# Designing an antibody Fv against a RelE/ParE family toxin

The target was a bacterial RelE/ParE family toxin from a type II toxin-antitoxin system.

Target sequence: MTKVADKFFSKHKKVYEKFIENIKSYYHFKNPNVDIKAMKSYKNLYRMRINDYRVVYKLVNGEIKIVSVIAVGSRGQIYNDF

Starting Fv: VH: QVQLQESGPGLVAPSQSLSITCTVSGFSLTISFVNWVRQPPGKGLEWLGMIWGYGSTEYNSALKSRLSISKDNSKSQVFLKMNSLHTDDTARYYCARSNLIGIVYWGQGTTVTVSS VL: DIVLTQSPASLSASVGETVTITCRASGNINNNLAWYQQKQGKSPQLLVYYANKLADGVPSRFSGSGSGTQYSLKINSLQPDDFGSYYCQHRYKSPSTFGGGTKLEIK

Backbone model:
Amino acid sequence: MTKVADKFFSKHKKVYEKFIENIKSYYHFKNPNVDIKAMKSYKNLYRMRINDYRVVYKLVNGEIKIVSVIAVGSRGQIYNDF
Amino acid sequence: QVQLQESGPGLVAPSQSLSITCTVSGFSLTISFVNWVRQPPGKGLEWLGMIWGYGSTEYNSALKSRLSISKDNSKSQVFLKMNSLHTDDTARYYCARSNLIGIVYWGQGTTVTVSS
Amino acid sequence: DIVLTQSPASLSASVGETVTITCRASGNINNNLAWYQQKQGKSPQLLVYYANKLADGVPSRFSGSGSGTQYSLKINSLQPDDFGSYYCQHRYKSPSTFGGGTKLEIK
């Protein structure tokens, strides 16, 4: 988890908890109602929508690594962590 | 190198409470799932519960009224508390880290005996 | 809660034999089934995940199969190191549960 993402989640713990619940639901239950998309140019990089936030993460060997979080109306953060 | 180590009281009297500490290294508790699993002597594995994130938990339904799992992310510690102990709670208690594929990293466990 | 019923509870076999252990779920778990091996005096170790995928470092003589509510672990050409206990587990929904275990003993 990047320093920026870690700092964001320390202040928005409910968003983080929802992110983890959605991960469990999507990957364990194959729940199509969780809004996850693969990032086109990156095979192991994904984006999840949670309300007004977008969480970008990597998935490697069952391990999740959070890259960034973007709020609606925010600029630039998702690409700074690549 | 992911490591988990349980530390418990060894012997506890019936009706009292059990407290076990799991000290972890090599991974962040904030982004991991930590499970508690017990095994009575000569018997099978019993899932007790799991903690993740900033304190979210799931518990074994039969034991939920007596269990509490908590953690301190800054100390890299996870805690199991079980109230109203019975002799049937005698077991080896494990803390274990899981990911999306399964419970991959296990502590060595600590034996707790509930006896007068 | 979803109950996992393993069969047999114990099994005796010789080195070189092939054995199959089964795990039946009381409801659909959609391939959310893992198998663990526990050798005497040791912590469990993950063998199989998502019903049929081998964990890293697990020999190919182990294989998992099944779907829905019926799952199996097959061990081809048993080795001395394979004797011990085997458990299935689901993490499909809360609470997670283990099967009752199968003890595999040398004949």

All structures and binding outcomes here were predicted by computation, and none was measured.

## Step 1: Heavy-chain positions 31, 53 and 54

The first variant was H:I31->R/H:G53->F/H:Y54->K (H: and L: mark the heavy and light chains, target residues have no prefix, and each chain is numbered sequentially). H:I31 had made a backbone hydrogen bond to Y16, H:G53 had grazed Y16, and H:Y54 had rested against K13 and Y16.

Predicted binding was greatly reduced, and the starting design remained the reference. No reliable pose emerged. Two new positive charges near K13 may have been unfavorable, but no single mutation could be blamed.

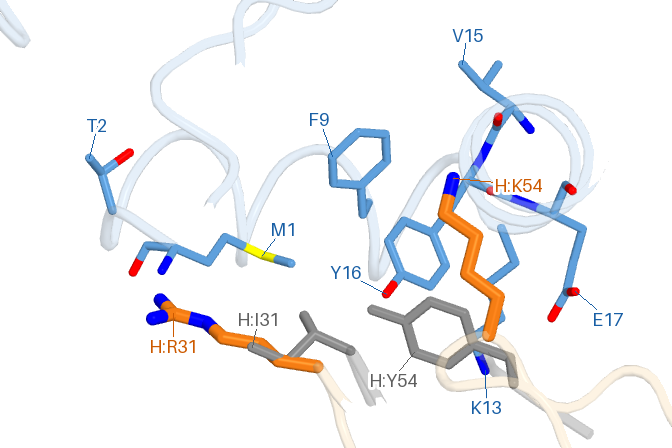
H:Y54->K and H:I31->R overlaid on the earlier pose near F9, K13 and Y16, with old side chains gray, new ones orange and target residues blue. Here and below, any dashes link polar atoms that lie close in one sampled model; a bond that most other predictions lack is treated as absent in the text.

## Step 2: Heavy-chain position 31

H:I31->F replaced a residue whose only contact was its backbone hydrogen bond to Y16.

The variant ranked higher and became the reference. The ring lay against M1, D6, F9 and Y16. Burying this largely nonpolar patch probably outweighed the loss of the backbone bonds from H:T30 and H:I31 to Y16 and of the contact between H:F33 and K24.

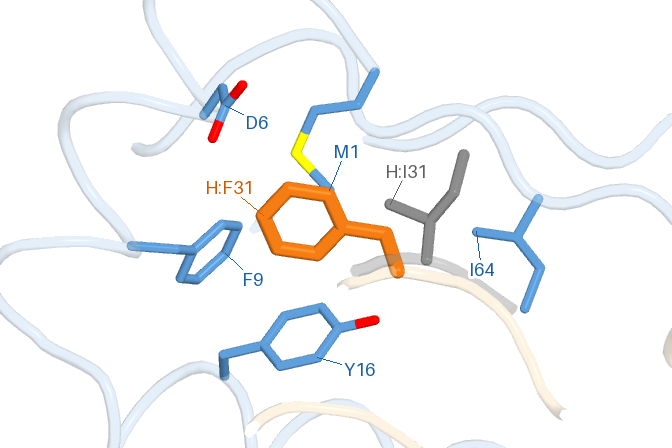
H:I31->F with M1, D6, F9 and Y16.

## Step 3: Light-chain position 91

L:R91->H altered a residue that leaned on H28 and made a backbone hydrogen bond to it.

Computed binding went down sharply, and the complex could not be modelled with confidence. Histidine may have lacked the reach or charge of arginine.

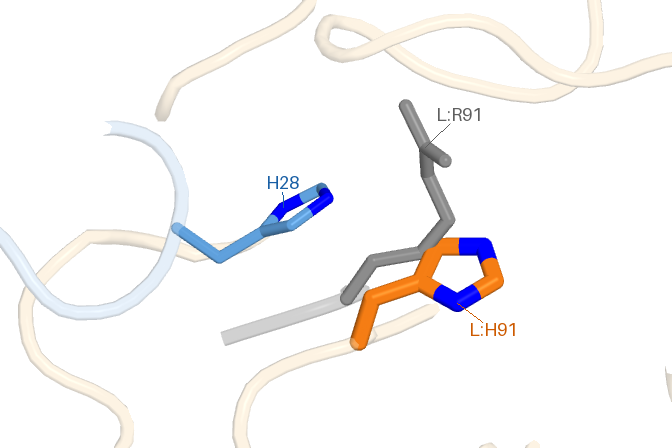
L:R91->H beside H28.

## Step 4: Heavy-chain positions 52, 99 and 100

Next came H:W52->E/H:N99->G/H:L100->I. H:W52 had brushed I20 and K24, while H:N99 had touched G62 and hydrogen-bonded to E63. H:L100 had nestled among I23, Y27, H28, L59 and I64, its backbone bonded to that of G62.

The set was predicted to destabilize the complex severely. With no dependable pose, disruption of the CDR-H3 contacts was only a plausible explanation.

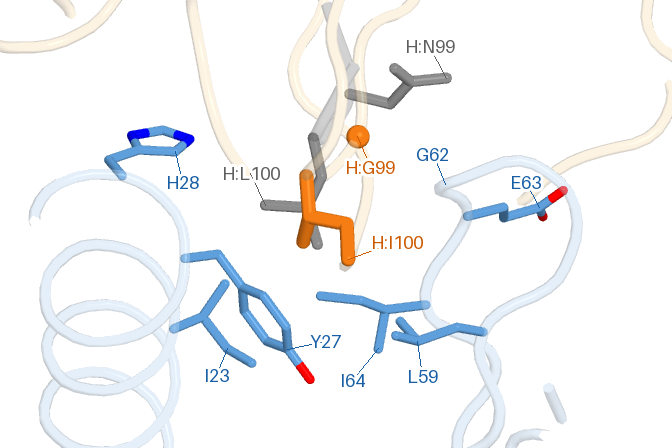
H:L100->I and H:N99->G near Y27, L59, G62, E63 and I64.

## Step 5: Positions in CDR-H3 and CDR-L3

H:R97->Q/H:N99->I/L:Y92->T changed both partners of E63: H:R97, which formed a salt bridge, and H:N99, which formed a hydrogen bond. L:Y92 had contacted F29.

This variant ranked far lower and had no trustworthy pose. Leaving the E63 carboxylate without its partners could have contributed, as could removing the ring beside F29.

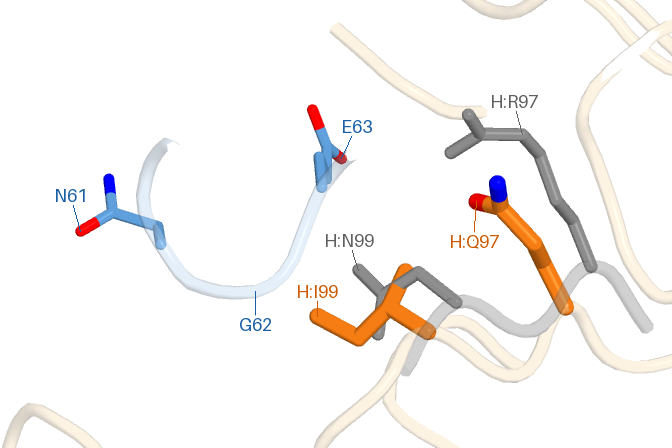
H:N99->I and H:R97->Q beside N61, G62 and E63.

## Step 6: Two neighbors of H28

H:L100->F/L:R91->E enlarged the leucine lodged between Y27, L59 and I64 and reversed the charge of the arginine lying against H28.

The pair was predicted to impair binding greatly, and its contacts were uncertain. Phenylalanine may have crowded the site, although step 3 suggested that losing the arginine could suffice.

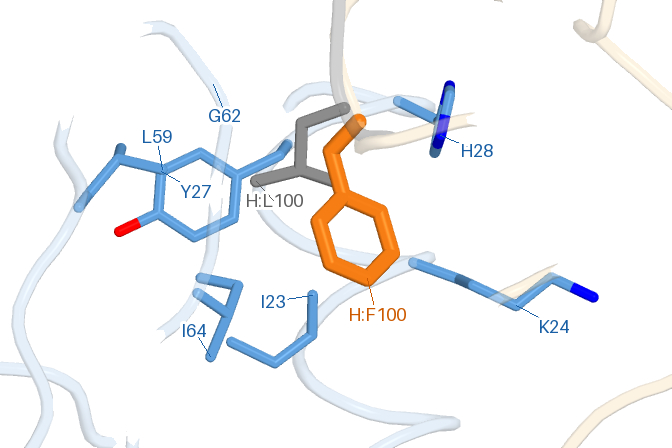
H:L100->F among I23, Y27, H28, L59 and I64.

## Step 7: Heavy-chain position 30

H:T30->R lengthened a residue that made only glancing contact with Y16.

Predicted binding was reduced. Yet the arginine formed a salt bridge with D6 and a backbone hydrogen bond to Y16, and new hydrogen bonds linked H:Y54 to E17 and L:N32 to H28. These contacts did not explain the decline.

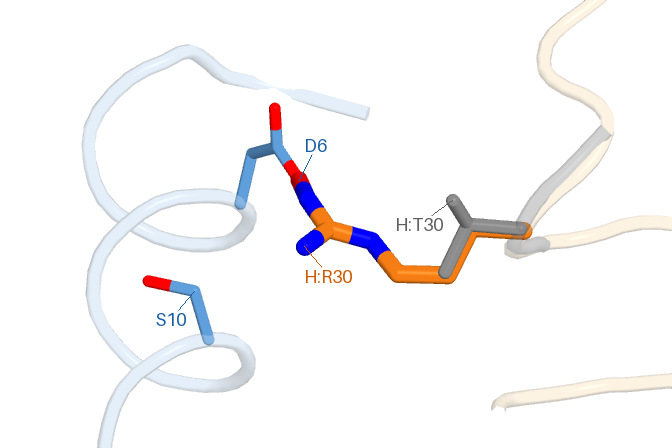
H:T30->R with D6 and S10.

## Step 8: Heavy-chain position 97

H:R97->Y replaced the salt-bridge partner of E63.

Computed binding went down. Tyrosine lay against E63 and hydrogen-bonded to it, while H:T30 gained a backbone bond to Y16 and L:N32 a bond to H28. A neutral hydroxyl was probably a poorer match for the carboxylate than a positive charge.

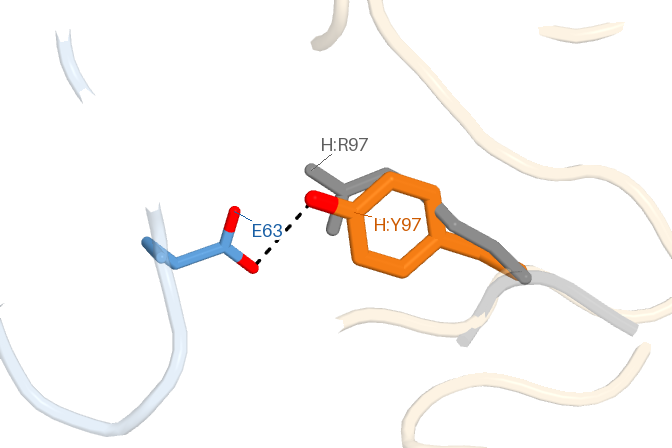
H:R97->Y facing E63.

## Step 9: Positions in three loops

Before H:W52->R/H:I101->D/L:R91->L, the tryptophan had skimmed I20 and K24, the isoleucine had touched N61, and the arginine had engaged H28.

The variant ranked much lower, without a credible binding geometry. Loss of L:R91 was again a suspect, and H:R52 might also have been repelled by K24.

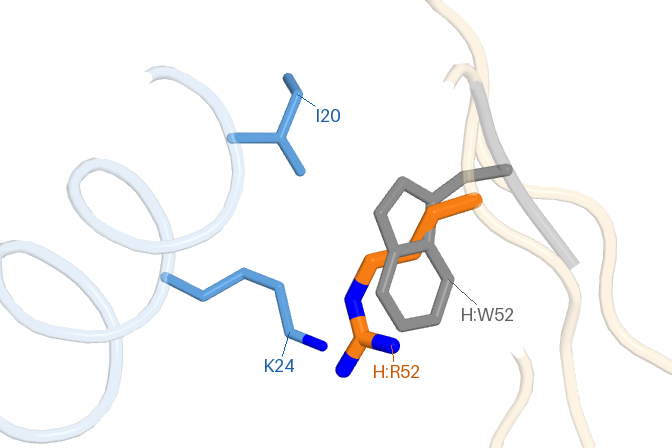
H:W52->R overlaid on the earlier pose beside I20 and K24.

## Step 10: Heavy-chain positions 100 and 101

H:L100->V/H:I101->L reshaped two aliphatic residues. H:L100 had contacted I23, Y27, H28, L59, G62 and I64, and H:I101 had contacted N61.

The pair was predicted to stabilize the complex and was carried into the reference. H:V100 kept Y27, L59, I64 and the backbone bond to G62, while H:L101 moved onto G62. The pose shifted: H:T30 regained Y16 and H:F33 reached I23, whereas H:F31 left D6 and L:Y92 left F29. The smaller valine may have let the Fv settle differently, but neither mutation was tested alone.

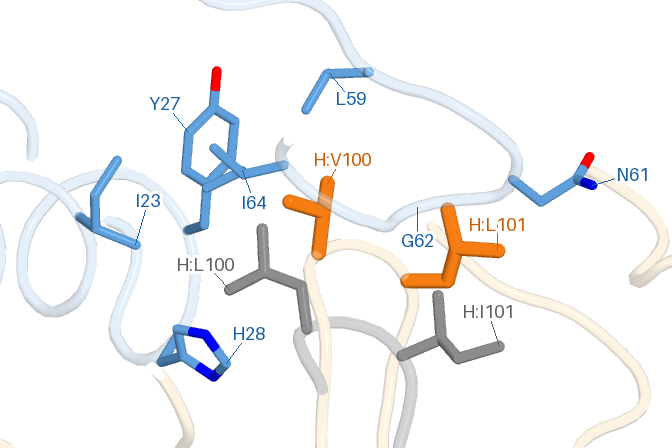
H:L100->V and H:I101->L with Y27, L59, N61, G62 and I64.

## Step 11: Two tyrosines and a serine

In H:Y105->I/L:Y50->F/L:S96->M, the two tyrosines had made marginal contact with E63 and Y27, respectively. L:S96 had sat against F29.

Computed binding fell steeply. H:I105 had no lasting contact, L:F50 only grazed K30, and L:M96 only grazed H28. H:F31 picked up M1, but H:W47 and H:E58 lost F29, and H:M50 lost H28. The longer side chain of L:M96 may have disturbed the fit around F29.

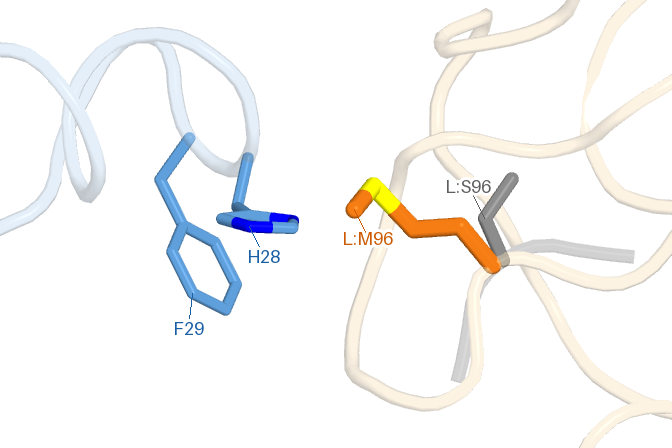
L:S96->M near H28 and F29.

## Step 12: Light-chain positions 91 and 93

L:R91->F/L:K93->M removed two positive charges. In the shifted pose, L:R91 had hydrogen-bonded to H28 and to the backbones of Y27 and K30. L:K93 had scarcely reached F29.

Predicted binding was strongly reduced. L:F91 contacted H28 and F29 and bonded backbone to backbone with F29, while L:M93 stayed peripheral. H:N99 gained bonds to H28 and N61, but H:E58 lost its salt bridge with K24. The ring apparently could not replace arginine's polar network.

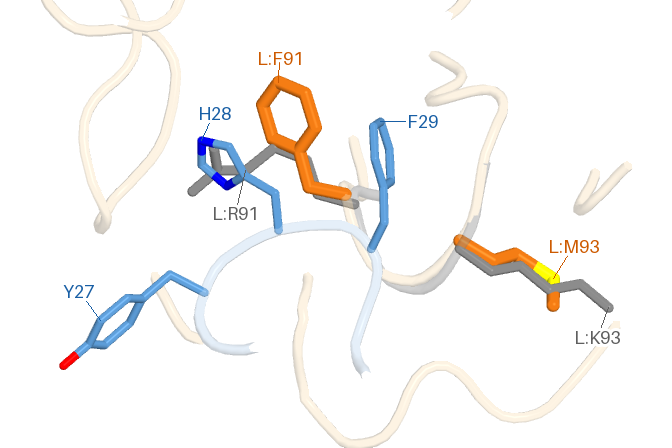
L:R91->F and L:K93->M with Y27, H28 and F29.

## Step 13: Three polar residues

H:N99->S/L:R91->I/L:S96->D changed the asparagine bonded to E63, the arginine bonded to Y27, H28 and K30, and the serine beside F29.

The result ranked far below the reference and could not be placed reliably on the target. Lost hydrogen bonds and a charge next to the F29 ring were both possible causes.

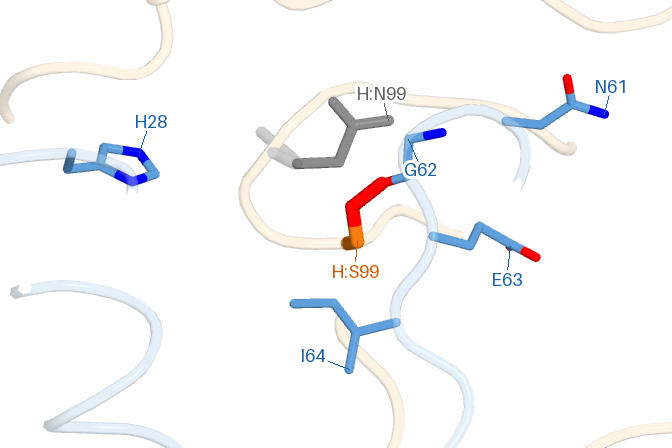
H:N99->S near H28, G62 and E63.

## Step 14: Heavy-chain positions 52 and 98

H:W52->D/H:S98->T replaced a tryptophan that now covered I20, E21 and K24 and hydrogen-bonded to E21, along with a serine bonded to H28.

These mutations were predicted to destabilize the complex greatly. H:D52 kept I20 and formed a salt bridge with K24, but H:T98 hardly reached H28. H:F31 traded Y16 for I20, I64 and I66, and H:F33 lost I20 and I23. The new charge pair seemingly could not offset the lost aromatic coverage and hydrogen bonds.

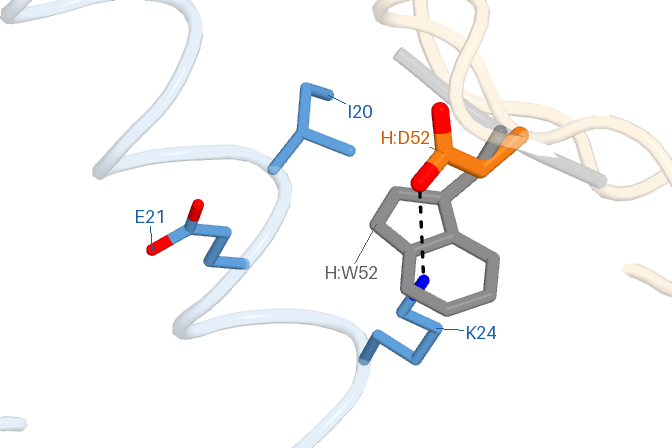
H:W52->D with I20, E21 and K24.

## Step 15: Positions in CDR-H1, CDR-H3 and CDR-L1

The next combination was H:T30->R/H:V100->T/L:N32->D. H:T30 had touched Y16 and made a backbone bond to it, H:V100 had contacted Y27, L59, G62 and I64, and L:N32 had touched K30.

Computed binding went up, making this the reference. H:R30 kept Y16 and added a salt bridge with D6 and a hydrogen bond to S10, while H:F31 gained M1. H:T100 gave up L59 but added a hydrogen bond to the G62 backbone. L:D32 remained against K30, perhaps with some charge attraction. Since H:T30->R alone had ranked lower in step 7, either the shifted pose suited it better or its companions supplied the gain.

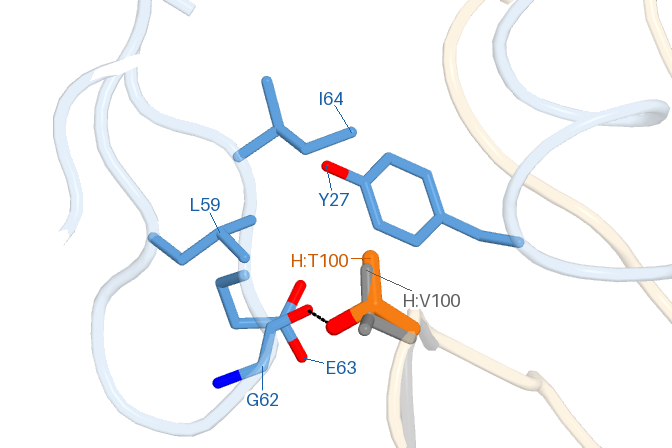
H:V100->T among Y27, L59, G62 and I64.

## Step 16: Heavy-chain positions 31, 54 and 99

H:F31->D/H:Y54->W/H:N99->R altered the ring covering M1, F9 and Y16, the tyrosine against Y16 and E17, and the asparagine at G62 and E63.

The variant ranked much lower and yielded no convincing pose. Aspartate probably suited the nonpolar patch poorly, though the two larger residues might also have interfered.

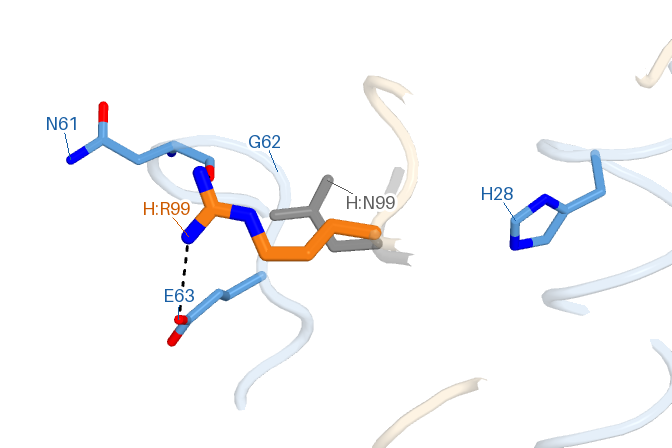
H:N99->R near H28, N61, G62 and E63.

## Step 17: Heavy-chain position 53

H:G53->F isolated one mutation from step 1, at a glycine that lightly touched Y16 and I20.

It was predicted to impair binding severely. The new ring contacted Y16, E17 and I20, and L:Y50 gained K30, but H:Y54 lost Y16 and E17, and H:M50 lost H28. The added bulk seemed to displace a neighbor that already covered this surface.

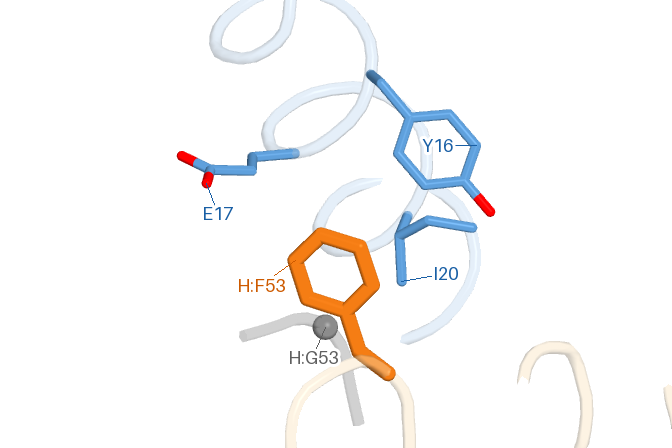
H:G53->F beside Y16, E17 and I20.

## The resulting design and what the target wants

The best design came from step 15 and ranked far higher than the start, with a confidently predicted interface. It carried H:T30->R/H:I31->F/H:L100->T/H:I101->L/L:N32->D.

Final Fv: VH: QVQLQESGPGLVAPSQSLSITCTVSGFSLRFSFVNWVRQPPGKGLEWLGMIWGYGSTEYNSALKSRLSISKDNSKSQVFLKMNSLHTDDTARYYCARSNTLGIVYWGQGTTVTVSS VL: DIVLTQSPASLSASVGETVTITCRASGNINNDLAWYQQKQGKSPQLLVYYANKLADGVPSRFSGSGSGTQYSLKINSLQPDDFGSYYCQHRYKSPSTFGGGTKLEIK

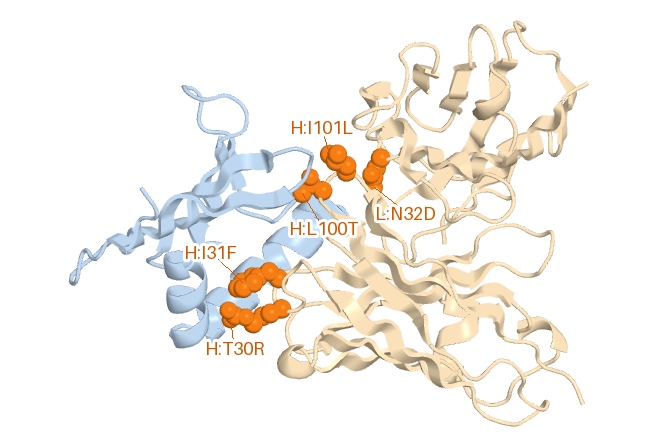
The whole final complex, with the target pale blue, the binder pale orange and side chains that differ from the start as orange spheres.

Along the target's helical face, the predictions favored aromatic coverage: H:F31 on M1, F9 and Y16, H:F33 and H:W52 around I20 and K24, and H:Y54 on Y16 and E17. Only H:F31 was shown to help on its own. Charged partners flanked these rings, with H:E58 at K24 and H:R30 at D6, although the latter's own value remained uncertain.

At the loop and strand around G62, they favored a positive H:R97 for E63, supported by the hydrogen bond from H:N99. Compact H:V100 or H:T100, alongside H:L101, fitted between Y27 and I64 and preserved the backbone bond to G62.

Around H28 and F29, they favored the long hydrogen-bond donor L:R91, since every variant that replaced it ranked far lower. Small residues at L:S96 and H:S98 also appeared preferable, though these were changed only in combinations.

The predictions argued against adding bulk at H:G53, neutralizing H:R97 or replacing L:R91 and, less directly, against putting charges in place of H:F31 or H:W52.